# Mutating a minibinder against a DUF3168 domain-containing protein

The target is a DUF3168 domain-containing protein.

Target sequence: MGILTDYFSAADDAQAGSAARTGPSSPDPLTNQPVFPTVELKGIDPFVVLGTLAGLLTDRPYAEAKTDPRHGSLVATAGDEGPWVVAVTDALVTALAATTPTALDAVAVRWAATEELEGSDPADLADALRRLSELCVRADDAGHRLYCWTSL

Starting minibinder: MSEEIKEKAKKAIEILLEEGDEDKVKEMIKELNSKEVKEVADEIFKILMKEYGMSFNVAADAYQTYYMIAREAKEEAKQ

Folding the sequences together gives this model.
Amino acid sequence: MGILTDYFSAADDAQAGSAARTGPSSPDPLTNQPVFPTVELKGIDPFVVLGTLAGLLTDRPYAEAKTDPRHGSLVATAGDEGPWVVAVTDALVTALAATTPTALDAVAVRWAATEELEGSDPADLADALRRLSELCVRADDAGHRLYCWTSL
Amino acid sequence: MSEEIKEKAKKAIEILLEEGDEDKVKEMIKELNSKEVKEVADEIFKILMKEYGMSFNVAADAYQTYYMIAREAKEEAKQ
């Protein structure tokens, strides 16, 4: 069974936390548009898979991503068994926003070769990275941060 | 999900949280393919949250630690 992982941007932790119960893609009743800019990424957990990505983008060991207290930190939960909203580090947002599409394609090949993503198509991961990078550019431009909504 | 995966997840939890024996978890993981490694990891998180009532941070840390050990196990198996 797959774990849901939706990446989104929000102005701050409080606003991001409001997405915990219903998810970031829920329509705003006034505009009928999603409340938060969101990229739905299947199988991309905000701890290991995302931490590996951070390492690939910065040529640093995966364990270094774990030392940032914001990496995968709990922002909000809808209950003891979730869903949850967790934080994505500002360093990763900056790195993704600064990486060119061609460079993201190269990272996707390396990312697809990792243990946790065995069997993944590098082209699918490249598409995921490009979408995530676009979200990060928008977040940087707005002074927003990135979050992951996750549900079992 | 197979009962076998759940039993392996419970054993990994015992080894990691009670014994602290990373080498023992590593040996268990060497017998698993990548799909099974992922299934056990997800089940570790689920058991800690739903059955053992642990905090989110404990469950997330166990998940991450398990996967770091799994990477080491798979790299060693290639040698």
């Amino acid at each position: 069974m797959g774990i849901l992982t939706d990446y989104f941007s929000a102005a701050d932790d409080a606003q991001a936390g409001s997405a915990a119960r219903t998810g970031p893609s829920s329509p705003d009743p006034l505009t009928n548009q999603p409340v938060f800019p969101t990229v739905e990424l299947k199988g991309i957990d905000p701890f290991v898979v995302l931490g590996t990505l951070a390492g690939l983008l910065t040529d640093r060991p995966y364990a270094e991503a774990k030392t940032d207290p914001r990496h995968g930190s709990l922002v909000a939960t809808a209950g003891d068994e979730g869903p949850w909203v967790v934080a994505v580090t500002d360093a990763l947002v900056t790195a993704l926003a600064a990486t060119t599409p061609t460079a993201l394609d190269a990272v996707a090949v390396r990312w697809a070769a990792t243990e946790e993503l065995e069997g993944s198509d590098p082209a699918d991961l490249a598409d995921a990275l490009r979408r995530l990078s676009e979200l990060c550019v928008r977040a940087d431009d707005a002074g927003h941060r990135l979050y992951c909504w996750t549900s079992l | 999900m197979s009962e076998e995966i759940k039993e392996k997840a419970k054993k990994a939890i015992e080894i990691l949280l009670e014994e602290g024996d990373e080498d023992k978890v590593k040996e268990m993981i060497k017998e698993l393919n990548s799909k099974e490694v992922k299934e056990v990891a997800d089940e570790i998180f689920k058991i800690l949250m739903k059955e053992y009532g642990m905090s989110f941070n404990v469950a997330a840390d166990a998940y991450q630690t398990y996967y770091m050990i799994a990477r080491e196990a798979k790299e060693e198996a290639k040698q």

All structures and binding effects described here are computed predictions, not measurements.

## 1. Positions 45 and 64

Changing binder phenylalanine 45 to methionine and glutamine 64 to serine is predicted to weaken binding, so the starting design remains the baseline. Phe45, on helix 3, normally rests against target Trp84 and Leu152, while Gln64, on helix 4, meets target Phe47, Val48 and Lys66. The variant cannot be placed reliably on the target, leaving no new contacts to interpret.

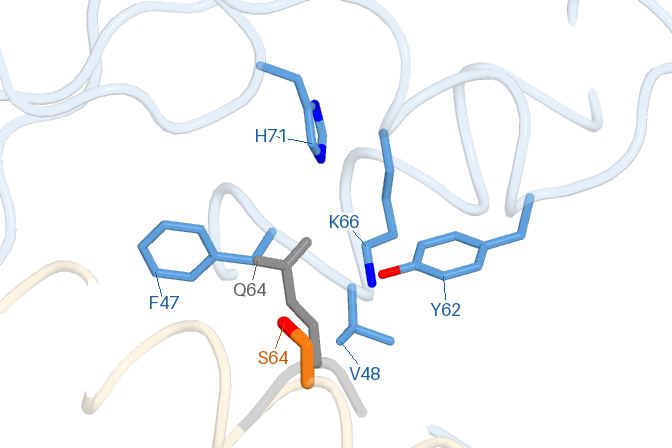
Glutamine 64 to serine, with the old side chain gray, the new one orange, and target Phe47, Val48, Tyr62 and Lys66 blue. The close-ups each come from a single predicted structure, whose polar contacts are dashed; a bond that most other predictions lack is treated as absent in the text.

## 2. Position 68

Methionine 68 to leucine, on helix 4, is predicted to be harmless. Both side chains lie against target Tyr62, suggesting that another aliphatic group can cover this ring equally well. With no gain, the baseline keeps Met68.

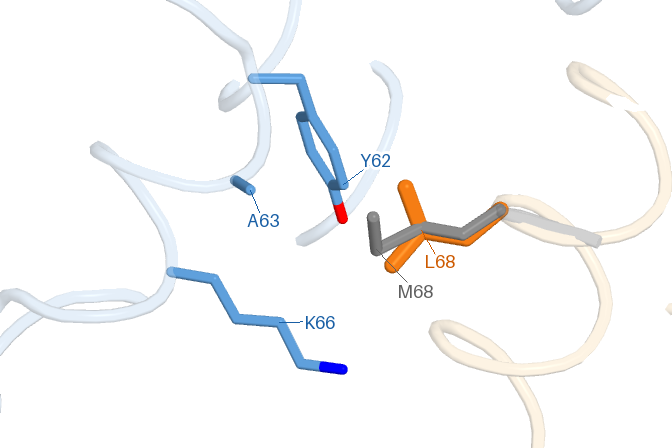
Methionine 68 to leucine beside target Tyr62, Ala63 and Lys66.

## 3. Positions 45 and 46

With phenylalanine 45 to tryptophan and lysine 46 to leucine, predicted affinity decreases, and both are dropped. In the baseline, Phe45 contacts target Trp84 and Leu152, whereas Lys46 only grazes target Met1. The larger indole might fit poorly, but the variant has no trustworthy bound model, and either mutation could be responsible.

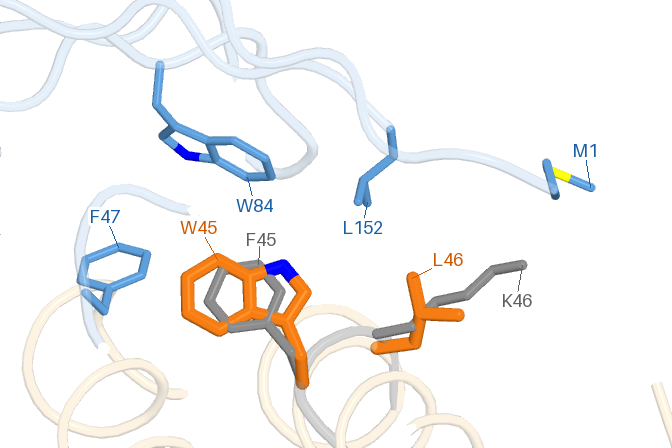
Phenylalanine 45 to tryptophan and lysine 46 to leucine, with target Met1, Phe47, Trp84 and Leu152.

## 4. Position 37

Valine 37 to histidine leaves predicted affinity about the same and is not kept. Either residue at this helix 3 position only brushes target Glu115, so there is probably little to gain or lose.

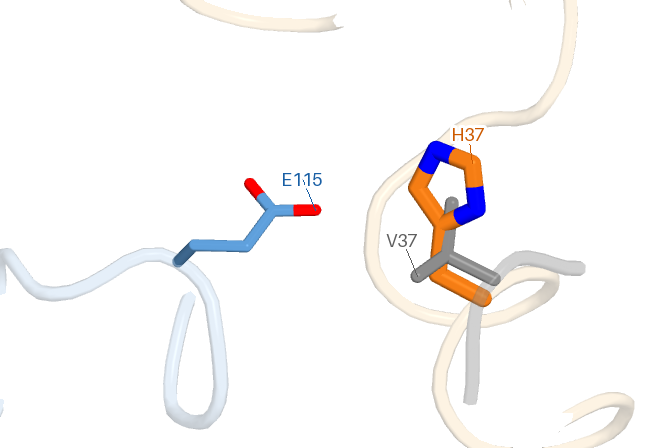
Valine 37 to histidine near target Glu115.

## 5. Positions 50 and 64

Together, lysine 50 to arginine and glutamine 64 to methionine are predicted to boost binding, and this variant becomes the baseline. On helix 3, Arg50 turns a simple contact with target Glu81 into a salt bridge. Met64 stays against target Phe47 and Lys66 and adds a backbone hydrogen bond with target Tyr62. Its nonpolar side chain plausibly suits the phenyl ring better than an amide does, though the mutations cannot be credited separately. Nearby, binder Thr65 gains a hydrogen bond to target Lys66, while binder Tyr63 lets go of target Asp45.

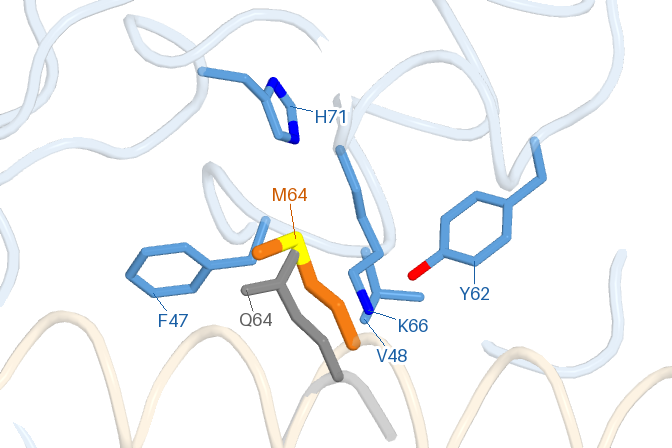
Glutamine 64 to methionine among target Phe47, Val48, Tyr62 and Lys66.

## 6. Position 56

Phenylalanine 56 to tyrosine, on helix 4, is expected to reduce affinity and is discarded. The ring keeps its hydrophobic neighbours, target Phe47, Leu74, Trp84 and Val86, and the new hydroxyl bonds to the backbone of target Gly72. That hydrogen bond may not repay the cost of stripping water from a polar group in such a greasy pocket.

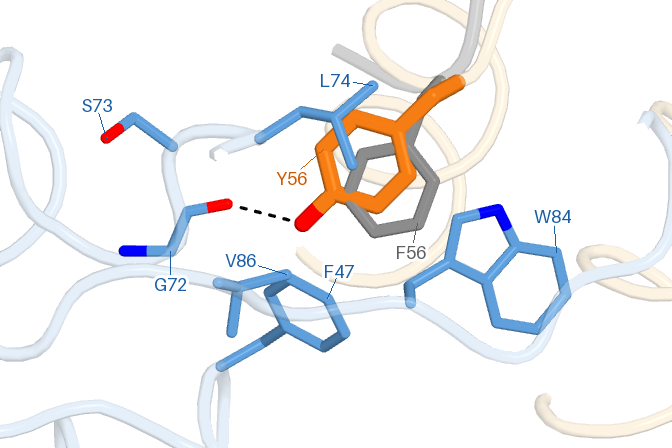
Phenylalanine 56 to tyrosine, with target Phe47, Gly72, Leu74, Trp84 and Val86.

## 7. Positions 34 and 68

Serine 34 to arginine with methionine 68 to valine is predicted to be neutral, and the baseline stands. On helix 3, Arg34 trades the serine's hydrogen bond to target Glu115 for a salt bridge with target Glu118. Val68 retains target Tyr62 and also touches Ala63 beside it. These may be even exchanges, or their effects may cancel.

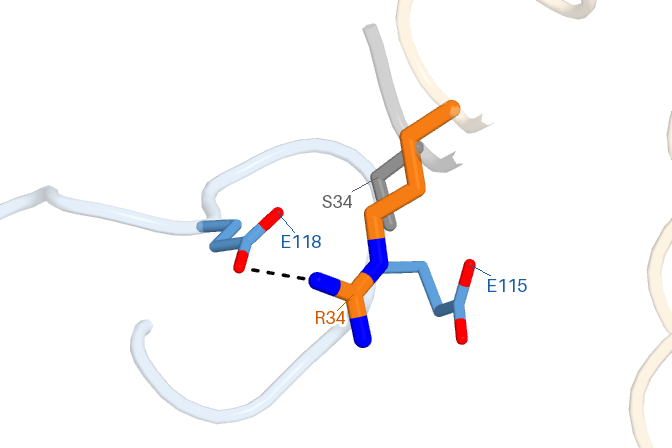
Serine 34 to arginine beside target Glu115 and Glu118.

## 8. Position 56

Phenylalanine 56 to leucine is predicted to strengthen binding and is carried forward. Leu56 holds on to target Phe47 and Trp84 but no longer reaches Leu74 or Val86, so the local contacts alone do not explain the gain. The smaller side chain may let the helices settle differently. Binder Val37 and Lys38 now meet target Glu115 and Glu116, respectively, and binder Tyr63 recovers its hydrogen bond to target Asp45, although binder Ser34 and Lys74 lose contacts.

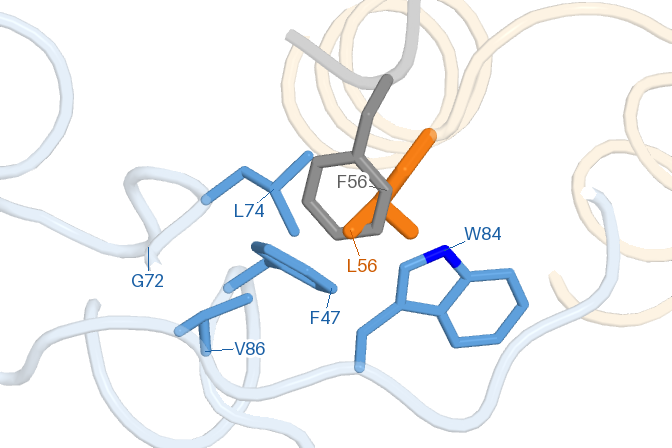
Phenylalanine 56 to leucine, with target Phe47, Leu74, Trp84 and Val86.

## 9. Position 68

Methionine 68 to aspartate is predicted to diminish binding sharply, so Met68 stays. Asp68 forms a salt bridge with target Lys66 but abandons target Tyr62 and Ala63. The hydrogen bonds from binder Met64 to target Tyr62 and from binder Thr65 to target Lys66 also disappear. A charge pair seems a poor substitute for nonpolar cover here, especially if it draws the lysine from an existing partner.

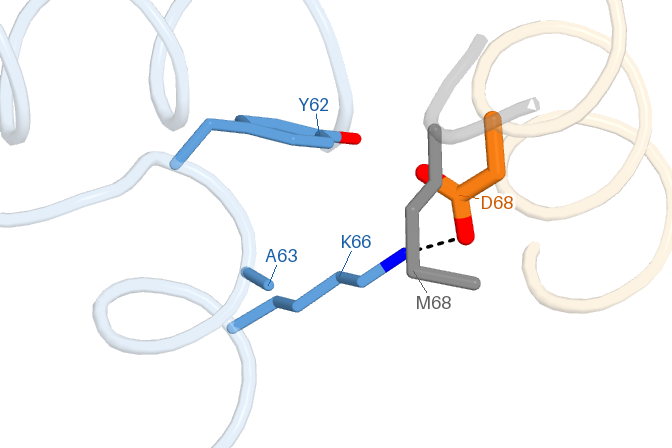
Methionine 68 to aspartate beside target Tyr62, Ala63 and Lys66.

## 10. Positions 46 and 61

Predicted affinity hardly moves with lysine 46 to arginine and aspartate 61 to glutamate, and neither is retained. On helix 4, Glu61 preserves the aspartate's salt bridge to target Lys66, which apparently accepts either length of acid. Arg46 gives up the lysine's contact with target Met1 at no evident net cost.

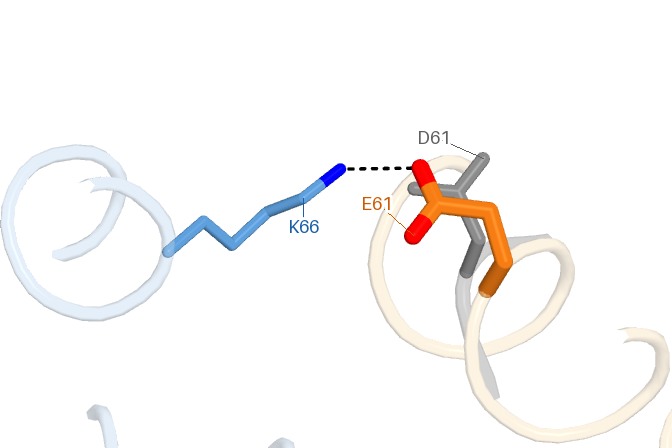
Aspartate 61 to glutamate beside target Lys66.

## 11. Positions 64 and 68

Methionine 64 to aspartate plus methionine 68 to tyrosine is predicted to be very harmful, and the baseline is unchanged. Asp64 bonds to target Tyr62 and Lys66 but leaves target Phe47 and Val48. Tyr68 finds no lasting contact where methionine covered target Tyr62 and Ala63. Binder Asp61 and Thr65 also lose their bonds to target Lys66. As in variant 9, a new salt bridge appears not to compensate for lost nonpolar packing, though here both mutations may contribute.

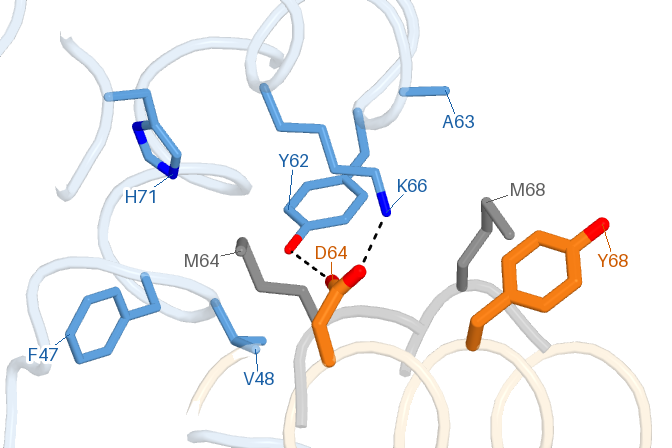
Methionine 64 to aspartate and methionine 68 to tyrosine, with target Phe47, Val48, Tyr62, Ala63 and Lys66.

## 12. Positions 34, 56 and 65

This variant combines serine 34 to aspartate, leucine 56 to tyrosine and threonine 65 to isoleucine. Predicted affinity decreases steeply, and it is set aside. No dependable bound arrangement emerges, so any explanation is inferred from the baseline. Asp34 would put negative charge near target Glu118, Tyr56 would bring a hydroxyl to the pocket at target Phe47 and Trp84, and Ile65 lacks the hydroxyl to bond with target Lys66.

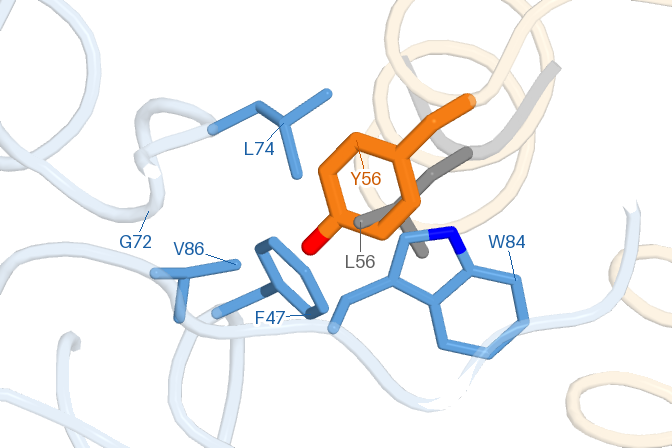
Leucine 56 to tyrosine, with target Phe47, Gly72, Leu74, Trp84 and Val86.

## 13. Positions 38 and 67

Mutating lysine 38 to histidine and tyrosine 67 to histidine is predicted to weaken binding, and neither is kept. His38, on helix 3, stays against target Glu116 and bonds to the backbone of target Glu115. His67, on helix 4, keeps target Val48 and Glu116 and bonds to Glu115, but loses target Tyr62. The smaller ring, or the reduced positive charge beside an acidic loop, may outweigh the new hydrogen bonds.

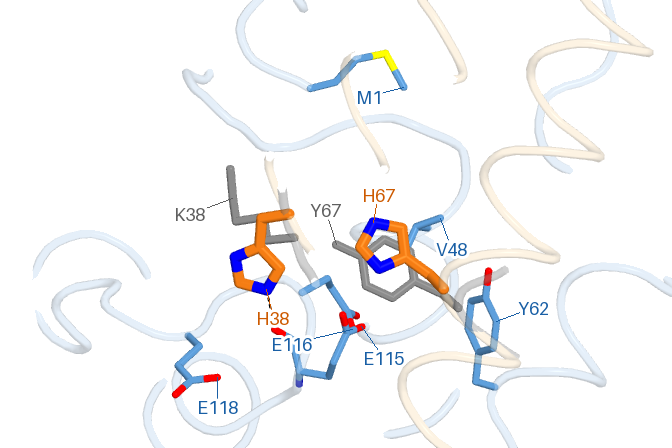
Tyrosine 67 to histidine and lysine 38 to histidine, with target Val48, Tyr62, Glu115, Glu116 and Glu118.

## 14. Position 78

Lysine 78 to arginine is expected to make little difference to affinity, so Lys78 remains. The mutation conserves charge at the end of helix 4, where neither side chain consistently reaches the target.

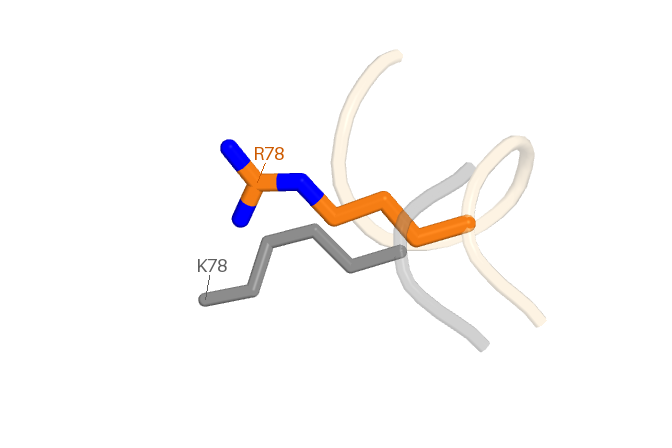
Lysine 78 to arginine, with no target residue near enough to draw.

## 15. Positions 46, 50 and 63

Lysine 46 to isoleucine, arginine 50 to lysine and tyrosine 63 to tryptophan are jointly predicted to be harmless, but are not adopted. Ile46 still touches target Met1, and Lys50 rests on target Leu152, as Arg50 does in this baseline. On helix 4, Trp63 loses the hydrogen bond to target Asp45 but extends onto target Phe47, perhaps a fair trade. Tolerance of Lys50 hints that Met64 matters more in variant 5, without proving it.

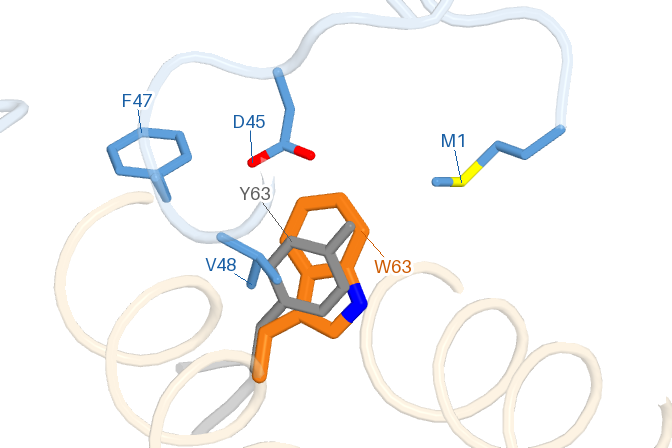
Tyrosine 63 to tryptophan among target Met1, Asp45, Phe47 and Val48.

## 16. Position 42

Aspartate 42 to proline is expected to reduce affinity greatly and is rejected. Both residues touch target Met1, but proline lacks the amide hydrogen a helix needs and probably distorts helix 3. The effects reach helix 4, where Met64 loses target Val48 and its hydrogen bond with target Tyr62, and Met68 comes away from that same tyrosine.

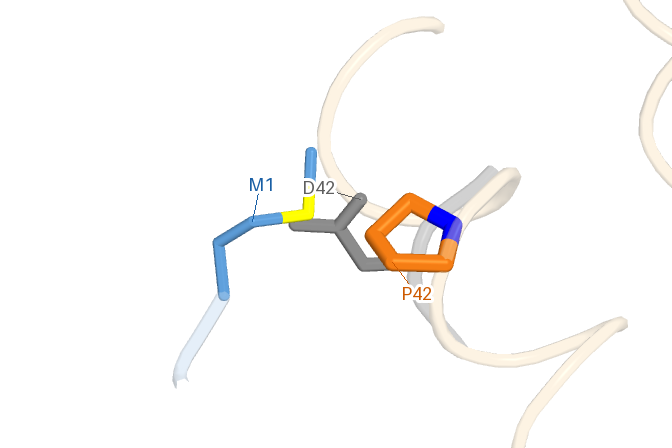
Aspartate 42 to proline beside target Met1.

## 17. Positions 1, 14 and 49

Changing binder methionine 1 to serine, glutamate 14 to arginine and methionine 49 to isoleucine is predicted to be helpful, and all three enter the baseline. Positions 1, at the terminus, and 14, on helix 1, make no stable target contact before or after. Ile49, on helix 3, keeps target Trp84 and Leu152 and adds Glu81, while binder Leu56 now reaches target Leu74. A snugger fit of the branched isoleucine is a plausible cause, but it is not tested alone.

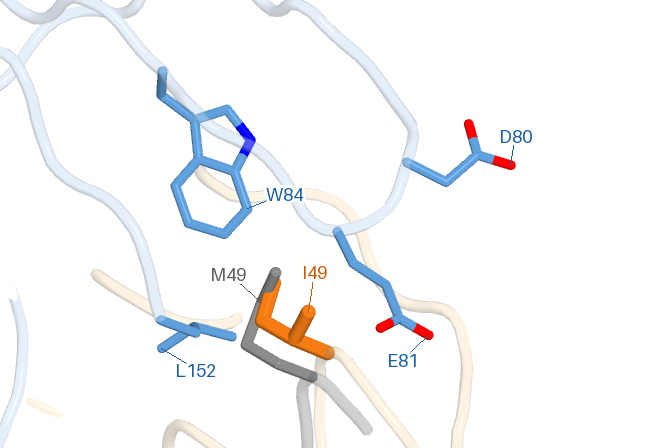
Methionine 49 to isoleucine, with target Asp80, Glu81, Trp84 and Leu152.

## 18. Positions 56 and 71

Leucine 56 to phenylalanine with arginine 71 to leucine is predicted to diminish binding, so the baseline holds. Phe56 regains target Val86, yet variant 8 already favors leucine here. On helix 4, Leu71 merely lies against target Glu115 and Glu116. The arginine makes a salt bridge with that Glu116, bonds to target Thr52 and touches target Tyr62. Both mutations may therefore carry a cost.

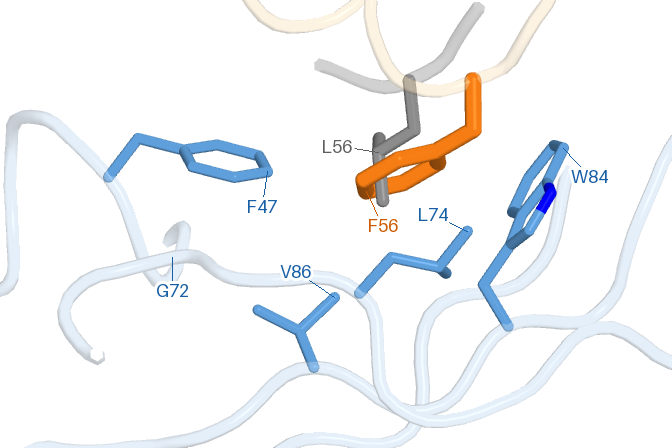
Leucine 56 to phenylalanine, with target Phe47, Leu74, Trp84 and Val86.

## 19. Positions 38 and 54

With lysine 38 to arginine and methionine 54 to glutamate, predicted affinity increases, and both are kept. Lys38 only skims the target's acidic loop in the baseline, whereas Arg38 lies along Glu115, Glu116 and Glu118 and forms a salt bridge with the last. Its broad guanidinium group likely suits these clustered carboxylates. Binder position 54, in a loop, has no persistent target contact either way, though an indirect contribution remains possible.

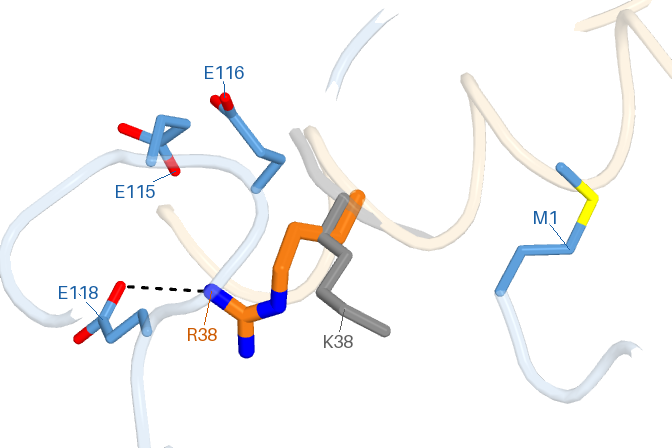
Lysine 38 to arginine, with target Met1, Glu115, Glu116 and Glu118.

## The final design and what the target favors

Variant 19 is the best design, with a confidently modelled interface and predicted binding far stronger than at the start. It carries Ser1, Arg14, Arg38, Ile49, Arg50, Glu54, Leu56 and Met64.

Final sequence: SSEEIKEKAKKAIRILLEEGDEDKVKEMIKELNSKEVREVADEIFKILIREYGESLNVAADAYMTYYMIAREAKEEAKQ

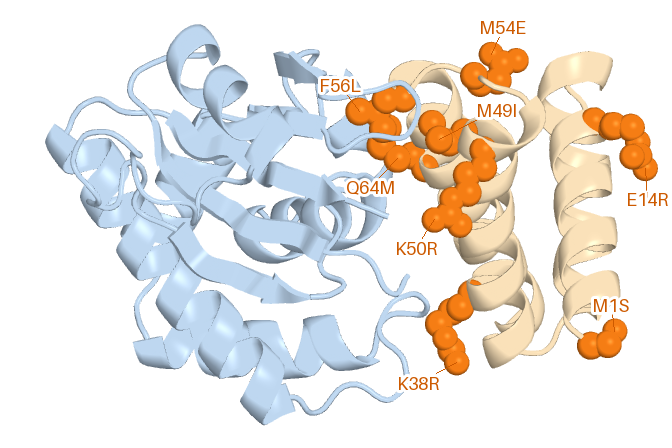
The final complex, with the target pale blue, the binder pale orange and side chains that differ from the start as orange spheres.

The predictions favor a nonpolar face on binder helices 3 and 4. Phe45, Ile49 and Leu56 together cover target Phe47, Leu74, Trp84 and Leu152, and position 56 prefers leucine to phenylalanine, and phenylalanine to tyrosine. Binder Met64 and an aliphatic residue at 68 extend this face over target Val48, Tyr62 and Ala63, flanked by large aromatics at binder positions 63 and 67.

Around that core, the models favor complementary polar groups. Binder Arg38, Arg71 and Lys74 pair with target Glu118, Glu116 and Glu115, respectively, while an acid at binder position 61 and Thr65 hold target Lys66. Several of these preferences rest on combined mutations and are less certain for it.

The predictions argue most directly against proline at 42 within helix 3, tyrosine at 56 and aspartate at 68, with aspartate at 64 also suspect. On this target, they favor adding salt bridges and hydrogen bonds where the hydrophobic packing stays intact.